Client: The target is a YheU family protein from Endozoicomonas.

Target sequence: MIIPYQELEKETLNNLIADFVSREGTDNGFDQDQESRIQQVMGLLKSGEVSIVFDPETGSVNIIPAKEAQQFESMIHHS

Starting minibinder: IPEERRRRVEAETRRMAPEAAAAIRGGDKRVLRRLLRAYIVFALNNPGPNPLLRRLIRELSRALAA

A model of the two together, with the target as the first chain:
């Protein structure tokens, strides 16, 4: 399910993005890029290029390209 | 972990159960989607074990997909 980033508390959203960035860039952007990677992801959320997706079955949350998130939502929603 | 916070989360989750049941009986997919999103947001803003809330989220998701 797509979760609008605007509905999350700022602290929750920042922690979620930081967690995601840590998983994606641990080998390269550790020191110097973490803050700028967080802001890049925030910008992508604001532009609608990526979306937050929650899987009710596993309880997991991910940030994925908006096109993939829409395809996933279409499959589940059936409408 | 403060007992007050735990108590508030539990109380709010208990109020969610009859609300979720009513929405599932109603079958309105707009209502189901809105509640599912609200419960997920609540879960994300209140991390930690909450088996009742996880069950409610799963039930709403299955009702929305049906």
């Amino acid at each position: 399910m797509i979760i609008p980033y605007q509905e999350l508390e700022k602290e929750t959203l920042n922690n979620l993005i930081a967690d995601f960035v840590s998983r994606e860039g641990t080998d390269n952007g550790f020191d110097q890029d973490q803050e700028s990677r967080i802001q890049q992801v925030m910008g992508l959320l604001k532009s609608g290029e990526v979306s937050i997706v929650f899987d009710p079955e596993t309880g997991s949350v991910n940030i994925i390209p908006a096109k993939e998130a829409q395809q996933f939502e279409s499959m589940i929603h059936h409408s | 972990i403060p007992e007050e916070r735990r108590r508030r989360v539990e109380a709010e989750t208990r109020r969610m159960a009859p609300e979720a049941a009513a929405a599932i009986r109603g079958g309105d997919k707009r209502v189901l989607r809105r509640l599912l999103r609200a419960y997920i947001v609540f879960a994300l803003n209140n991390p930690g074990p909450n088996p009742l809330l996880r069950r409610l989220i799963r039930e709403l998701s299955r009702a929305l997909a049906a």

Consultant: All structures and outcomes here are computed predictions, untested by experiment.

Client: The first step makes L36Q and I40H in binder helix 2, where L36 touches target M1 and I40 touches target I3 and F54. Does this undermine the starting design, our template?

Consultant: Yes, predicted binding weakens. Q36 still meets target M1, while H40 meets target M1, F54 and P56. The binder shifts, and its R62 loses a salt bridge to target E57. Polar side chains probably suit this hydrophobic patch poorly.

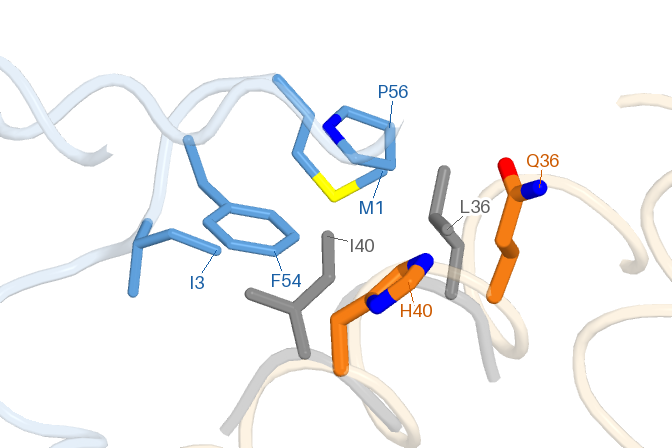
I40H and L36Q near target M1, I3, F54 and P56, with old side chains gray, new ones orange and target residues blue. These views use one predicted model apiece and draw its polar contacts as dashes; a bond that most other predictions lack is treated as absent in the text.

Client: In helix 2, V41 rests against target E7 and L8, and L44 against that same leucine. Which way does binding move with V41L and L44A?

Consultant: Sharply downward in the prediction, with no reliable placement of the binder. Alanine may leave target L8 uncovered, or the new leucine may fit badly.

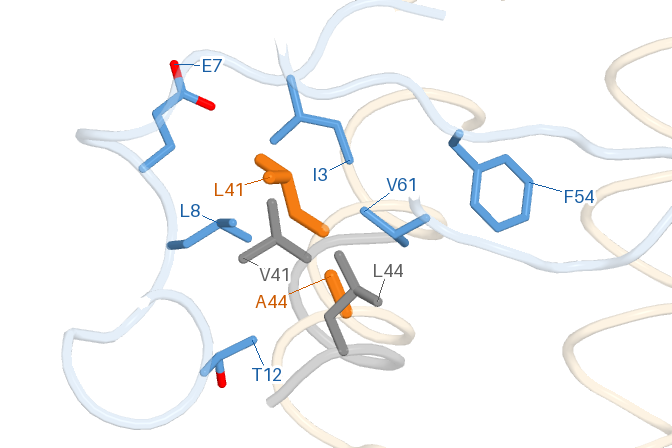
V41L and L44A beside target E7, L8 and F54.

Client: In helix 3, R58 hydrogen bonds to the backbone of target E57, and L64 grazes target H77. Do R58F and L64F weaken or strengthen the grip?

Consultant: They weaken the modelled grip. F64 reaches target I76, but F58 has no lasting contact, and binder R62 loses its salt bridge. Phenylalanine cannot replace arginine's hydrogen bond, which may outweigh the added packing.

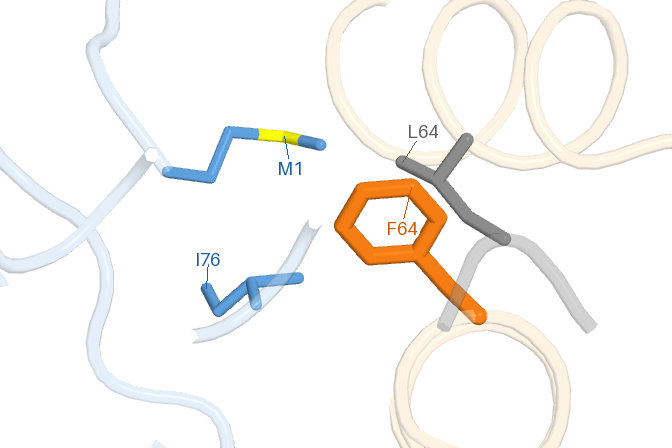
L64F beside target M1 and I76.

Client: In helix 2, R33 hydrogen bonds to target H77, and L36 touches target M1. Do R33F and L36Y undermine the template?

Consultant: Yes, predicted binding is far worse, and no dependable complex emerges. Two aromatic rings might crowd the area around target M1.

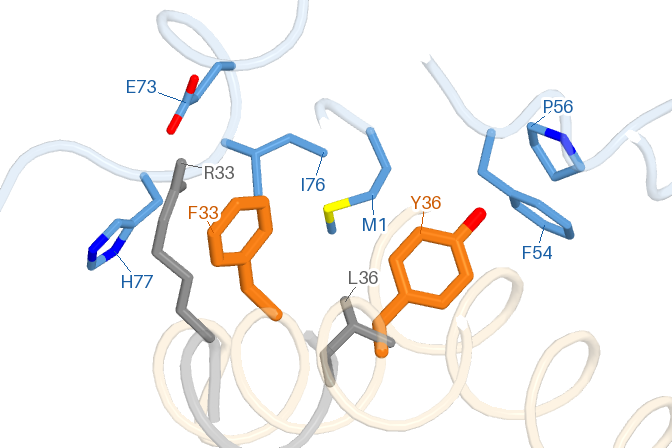
R33F and L36Y near target M1, E73 and H77.

Client: R58E and L64N replace the binder's link to the target E57 backbone and its light touch on target H77. Which direction does binding take?

Consultant: Downward, as computed, and the binder's position is uncertain. Glutamate beside the acidic target E57 plausibly causes repulsion, though the asparagine may contribute.

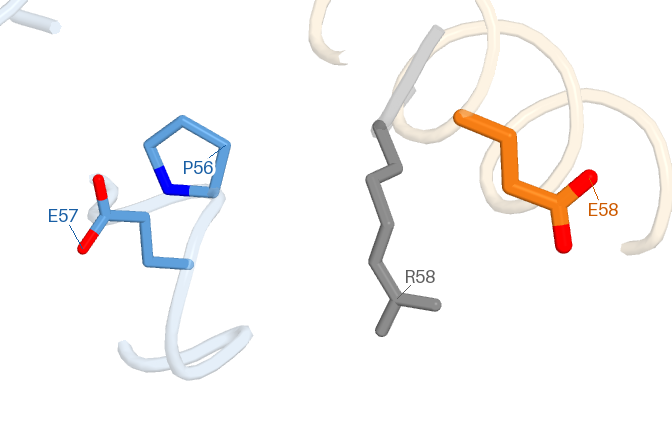
R58E beside target P56 and E57.

Client: Next come L36I, V41I, N45D and S61R. The old residues touch, respectively, target M1, E7 and L8, E9 and T12, and P56. Is the grip weaker or stronger?

Consultant: Much weaker by prediction, without a trustworthy binding arrangement. Aspartate near target E9 could be repelled, and arginine could crowd target P56, but the four substitutions cannot be separated.

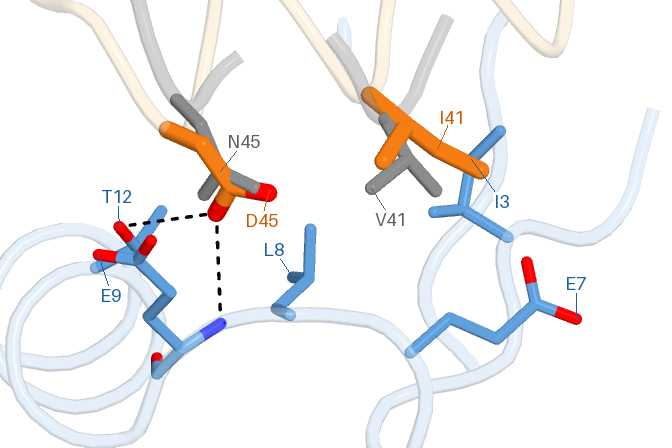
N45D and V41I near target E7, L8, E9 and T12.

Client: A11 in helix 1 has no stable target contact, while R37 in helix 2 lies against target M1 and P4. Do A11E and R37I undermine the template?

Consultant: Yes, binding is expected to weaken. I37 keeps only target M1, and binder I57 and R62 lose target P56 and E57. Arginine's reach and charge may suit this acidic target better.

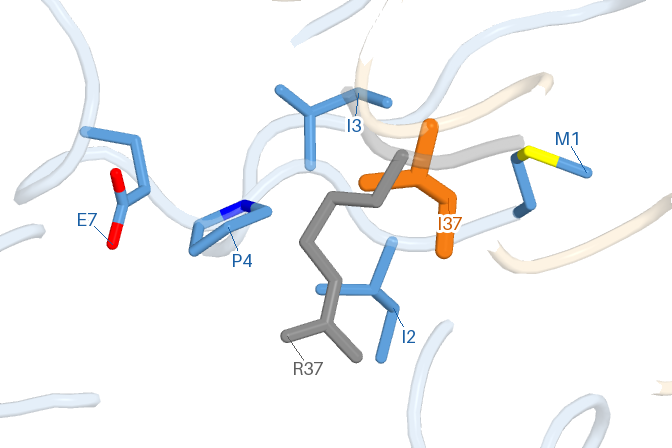
R37I beside target M1, P4 and E7.

Client: Suppose R37I comes with L36T instead, changing both binder residues on target M1. Which way does binding go?

Consultant: Predicted binding falls. Both keep their partners, and binder R54 gains a bond to the target T58 backbone, but binder I57 loses target P56. These contacts offer no clear explanation.

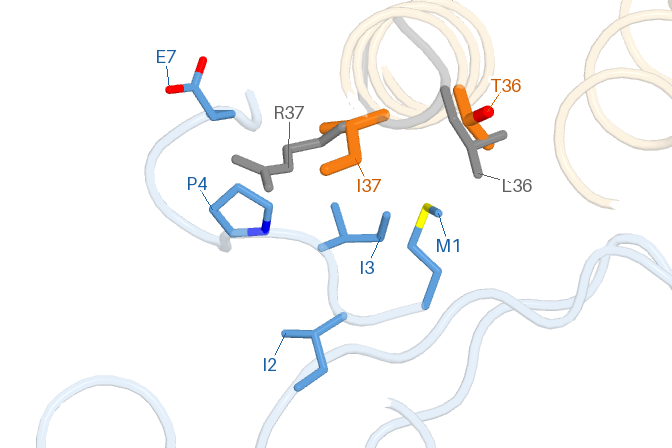
R37I and L36T near target M1, I3 and P4.

Client: Binder N45 touches target E9 and hydrogen bonds to target T12, while R54 in helix 3 has no consistent partner. Do N45Q and R54M loosen or tighten the grip?

Consultant: They tighten the predicted grip, and both enter the template. Q45 touches the same pair but bonds to the target E9 backbone, and binder L44 gains target F54 and V61. M54 stays unengaged. Glutamine's extra length may seat helix 2 better, although its effect is not isolated.

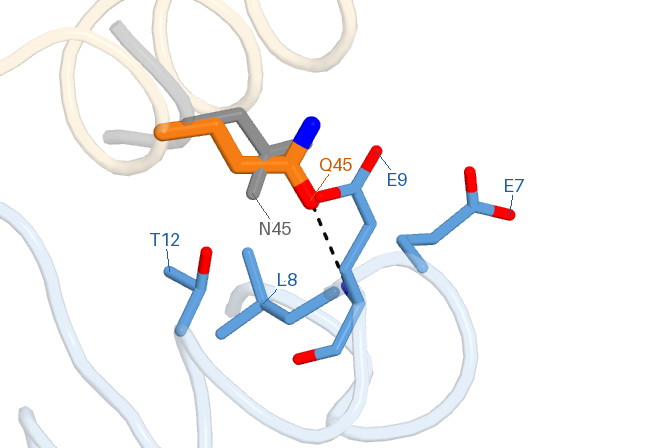
N45Q beside target E7, L8, E9 and T12.

Client: Binder I40 now touches target M1, I3 and F54, and Q45 holds target E9 and T12. Do I40V and Q45N undermine this template?

Consultant: Yes, severely, in the prediction. N45 makes hydrogen bonds to target E7, E9 and T12, but V40 loses target M1, and binder L44, I57 and R62 each lose a contact. Extra hydrogen bonds apparently cannot offset those losses.

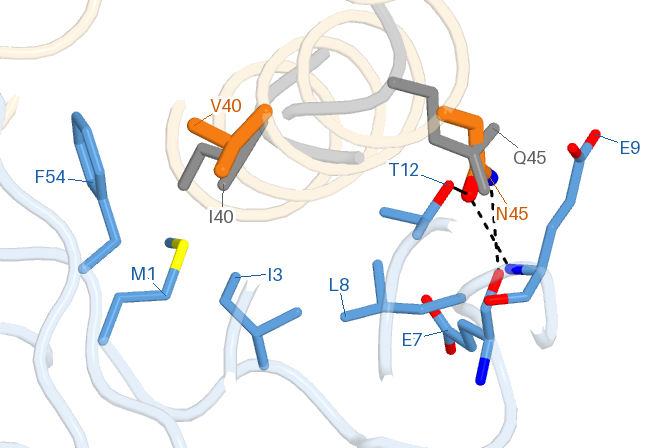
Q45N and I40V near target M1, I3, E9, T12 and F54.

Client: In helix 3, M54 has no lasting contact and S61 leans on target P56. Where do M54R and S61G send binding?

Consultant: Upward, as modelled, and both carry forward. The restored R54 bonds to the backbone of target P56, E57 and T58, while G61 only brushes the proline. Binder L36 gains target P56, though L44 loses target F54 and V61. Since the starting design also has R54, glycine may be what lets it settle against this loop.

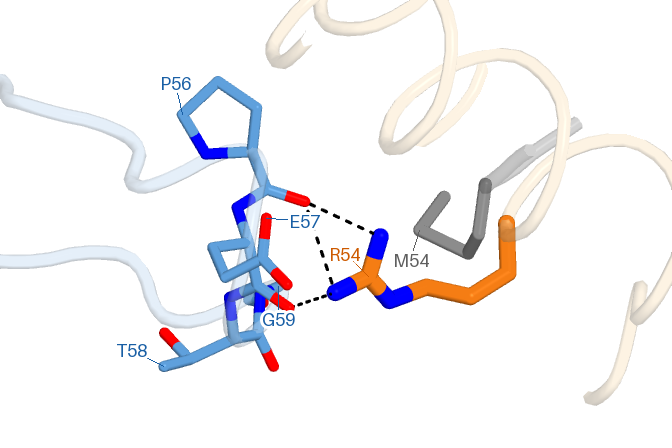
M54R beside target P56, E57, T58 and G59.

Client: Now take I1S at the binder's tip, P18V in helix 1, A43H in helix 2 and L64Y in helix 3. Only L64 touches the target, faintly, at M1 and I76. Is the grip weaker or stronger?

Consultant: Stronger, by prediction, so all four join the template. H43 lies against target F54, which binder L44 also regains. Y64 skims target M1, and S1 and V18 make no stable contact. Fuller cover of target F54 is a plausible reason, but no substitution earns the credit alone.

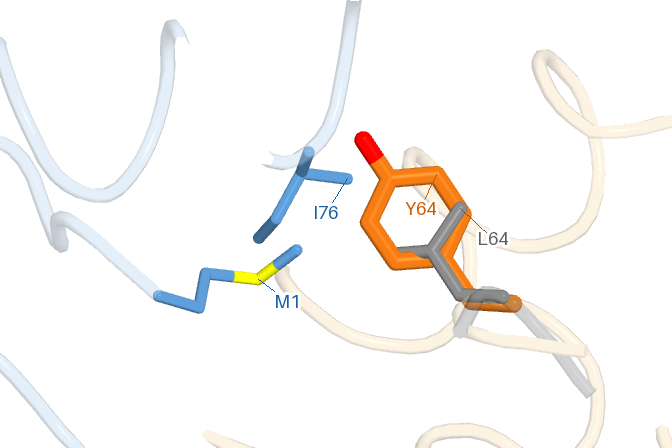
L64Y beside target M1 and I76.

Client: Binder R33 now grazes target M1 and E73, while R58 touches target E57 and bonds to its backbone. Do R33I and R58E undermine the template?

Consultant: Yes, computed binding drops greatly. I33 meets target M1, but E58 merely brushes target P56, binder I57 loses target F54, and binder R62 loses its salt bridge. Repulsion from target E57 would fit both steps containing R58E.

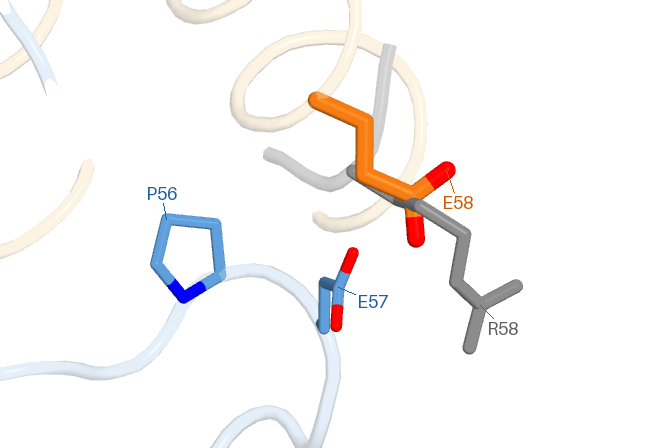
R58E near target P56 and E57.

Client: Which way does binding move with R33L, I57F, G61Q and Y64F? Binder I57 sits on target F54 and P56, G61 grazes that proline, and R33 and Y64 skim target M1.

Consultant: Steeply downward in the prediction. L33 meets target M1, F57 keeps both partners, Q61 meets target P56, and F64 brushes target H77. However, binder R37 and R62 lose their salt bridges to target E7 and E57. Added bulk on helix 3 may push the charged pairs apart.

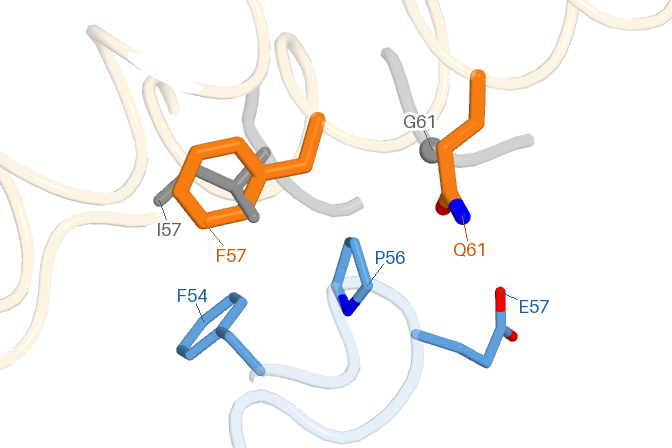
I57F and G61Q beside target F54, P56 and E57.

Client: Binder R37 pairs with target E7, H43 touches target F54, L44 touches target L8, L16 and F54, and Y64 grazes target M1. Do R37G, H43G, L44M and Y64W weaken or strengthen the grip?

Consultant: They greatly weaken the predicted grip, leaving no credible docked position. The glycines remove contacting side chains and may destabilize helix 2, though the other substitutions could also matter.

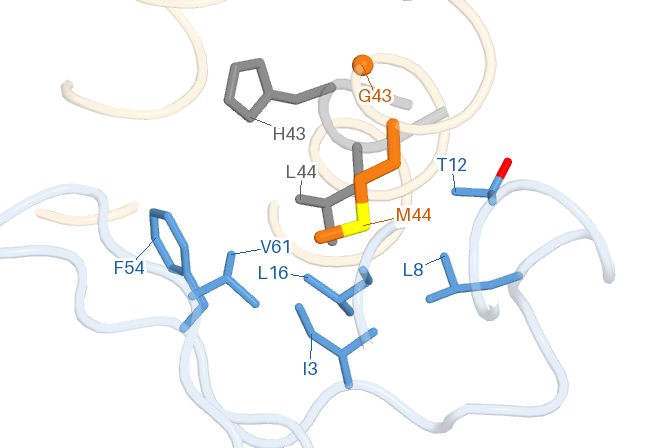
L44M and H43G near target L8, L16 and F54.

Client: Binder R33 lightly touches target M1 and E73, while Q45 spans target L8, E9 and T12. Do R33M and Q45S undermine the template?

Consultant: Yes, expected binding declines. M33 only grazes target M1, and S45 scarcely reaches target T12. Serine is probably too short to keep glutamine's packing and backbone bond.

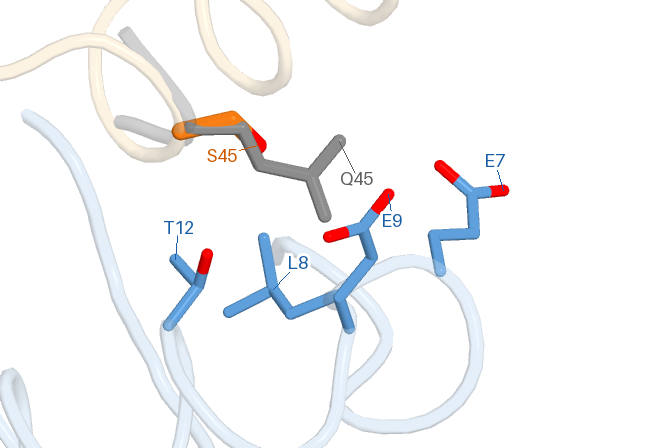
Q45S beside target E7, L8, E9 and T12.

Client: Which design is best overall?

Consultant: The template carrying I1S, P18V, A43H, N45Q, S61G and L64Y. It is predicted to bind far better than the start, with a confidently modelled interface.

Final sequence: SPEERRRRVEAETRRMAVEAAAAIRGGDKRVLRRLLRAYIVFHLQNPGPNPLLRRLIRELGRAYAA

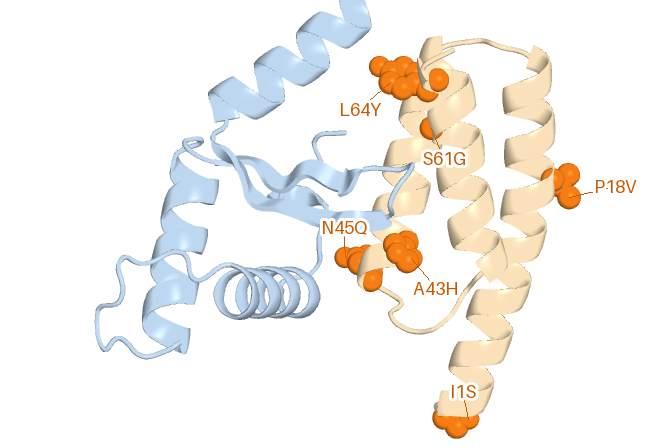
The whole final complex, with the target pale blue, the binder pale orange and side chains that differ from the start as orange spheres.

Client: What does this target want from a binder?

Consultant: The predictions favor a core of aliphatic side chains at binder L36, I40, V41, L44 and I57, covering target M1, I3, L8, L16, F54 and P56. Binder H43 adds a ring against target F54, and a tiny residue at binder position 61 seems to leave room for target P56.

Around that core, they favor long polar side chains. Binder Q45 reaches the target E9 backbone, binder R54 and R58 bond to the backbone of the target loop from P56 to T58, and binder R37 and R62 pair with target E7 and E57.

They disfavor acidic residues at binder positions 45 and 58, polar or smaller replacements in the core, extra bulk near target P56, and glycines in helix 2. Every step combines substitutions, so each preference at a single position remains an inference.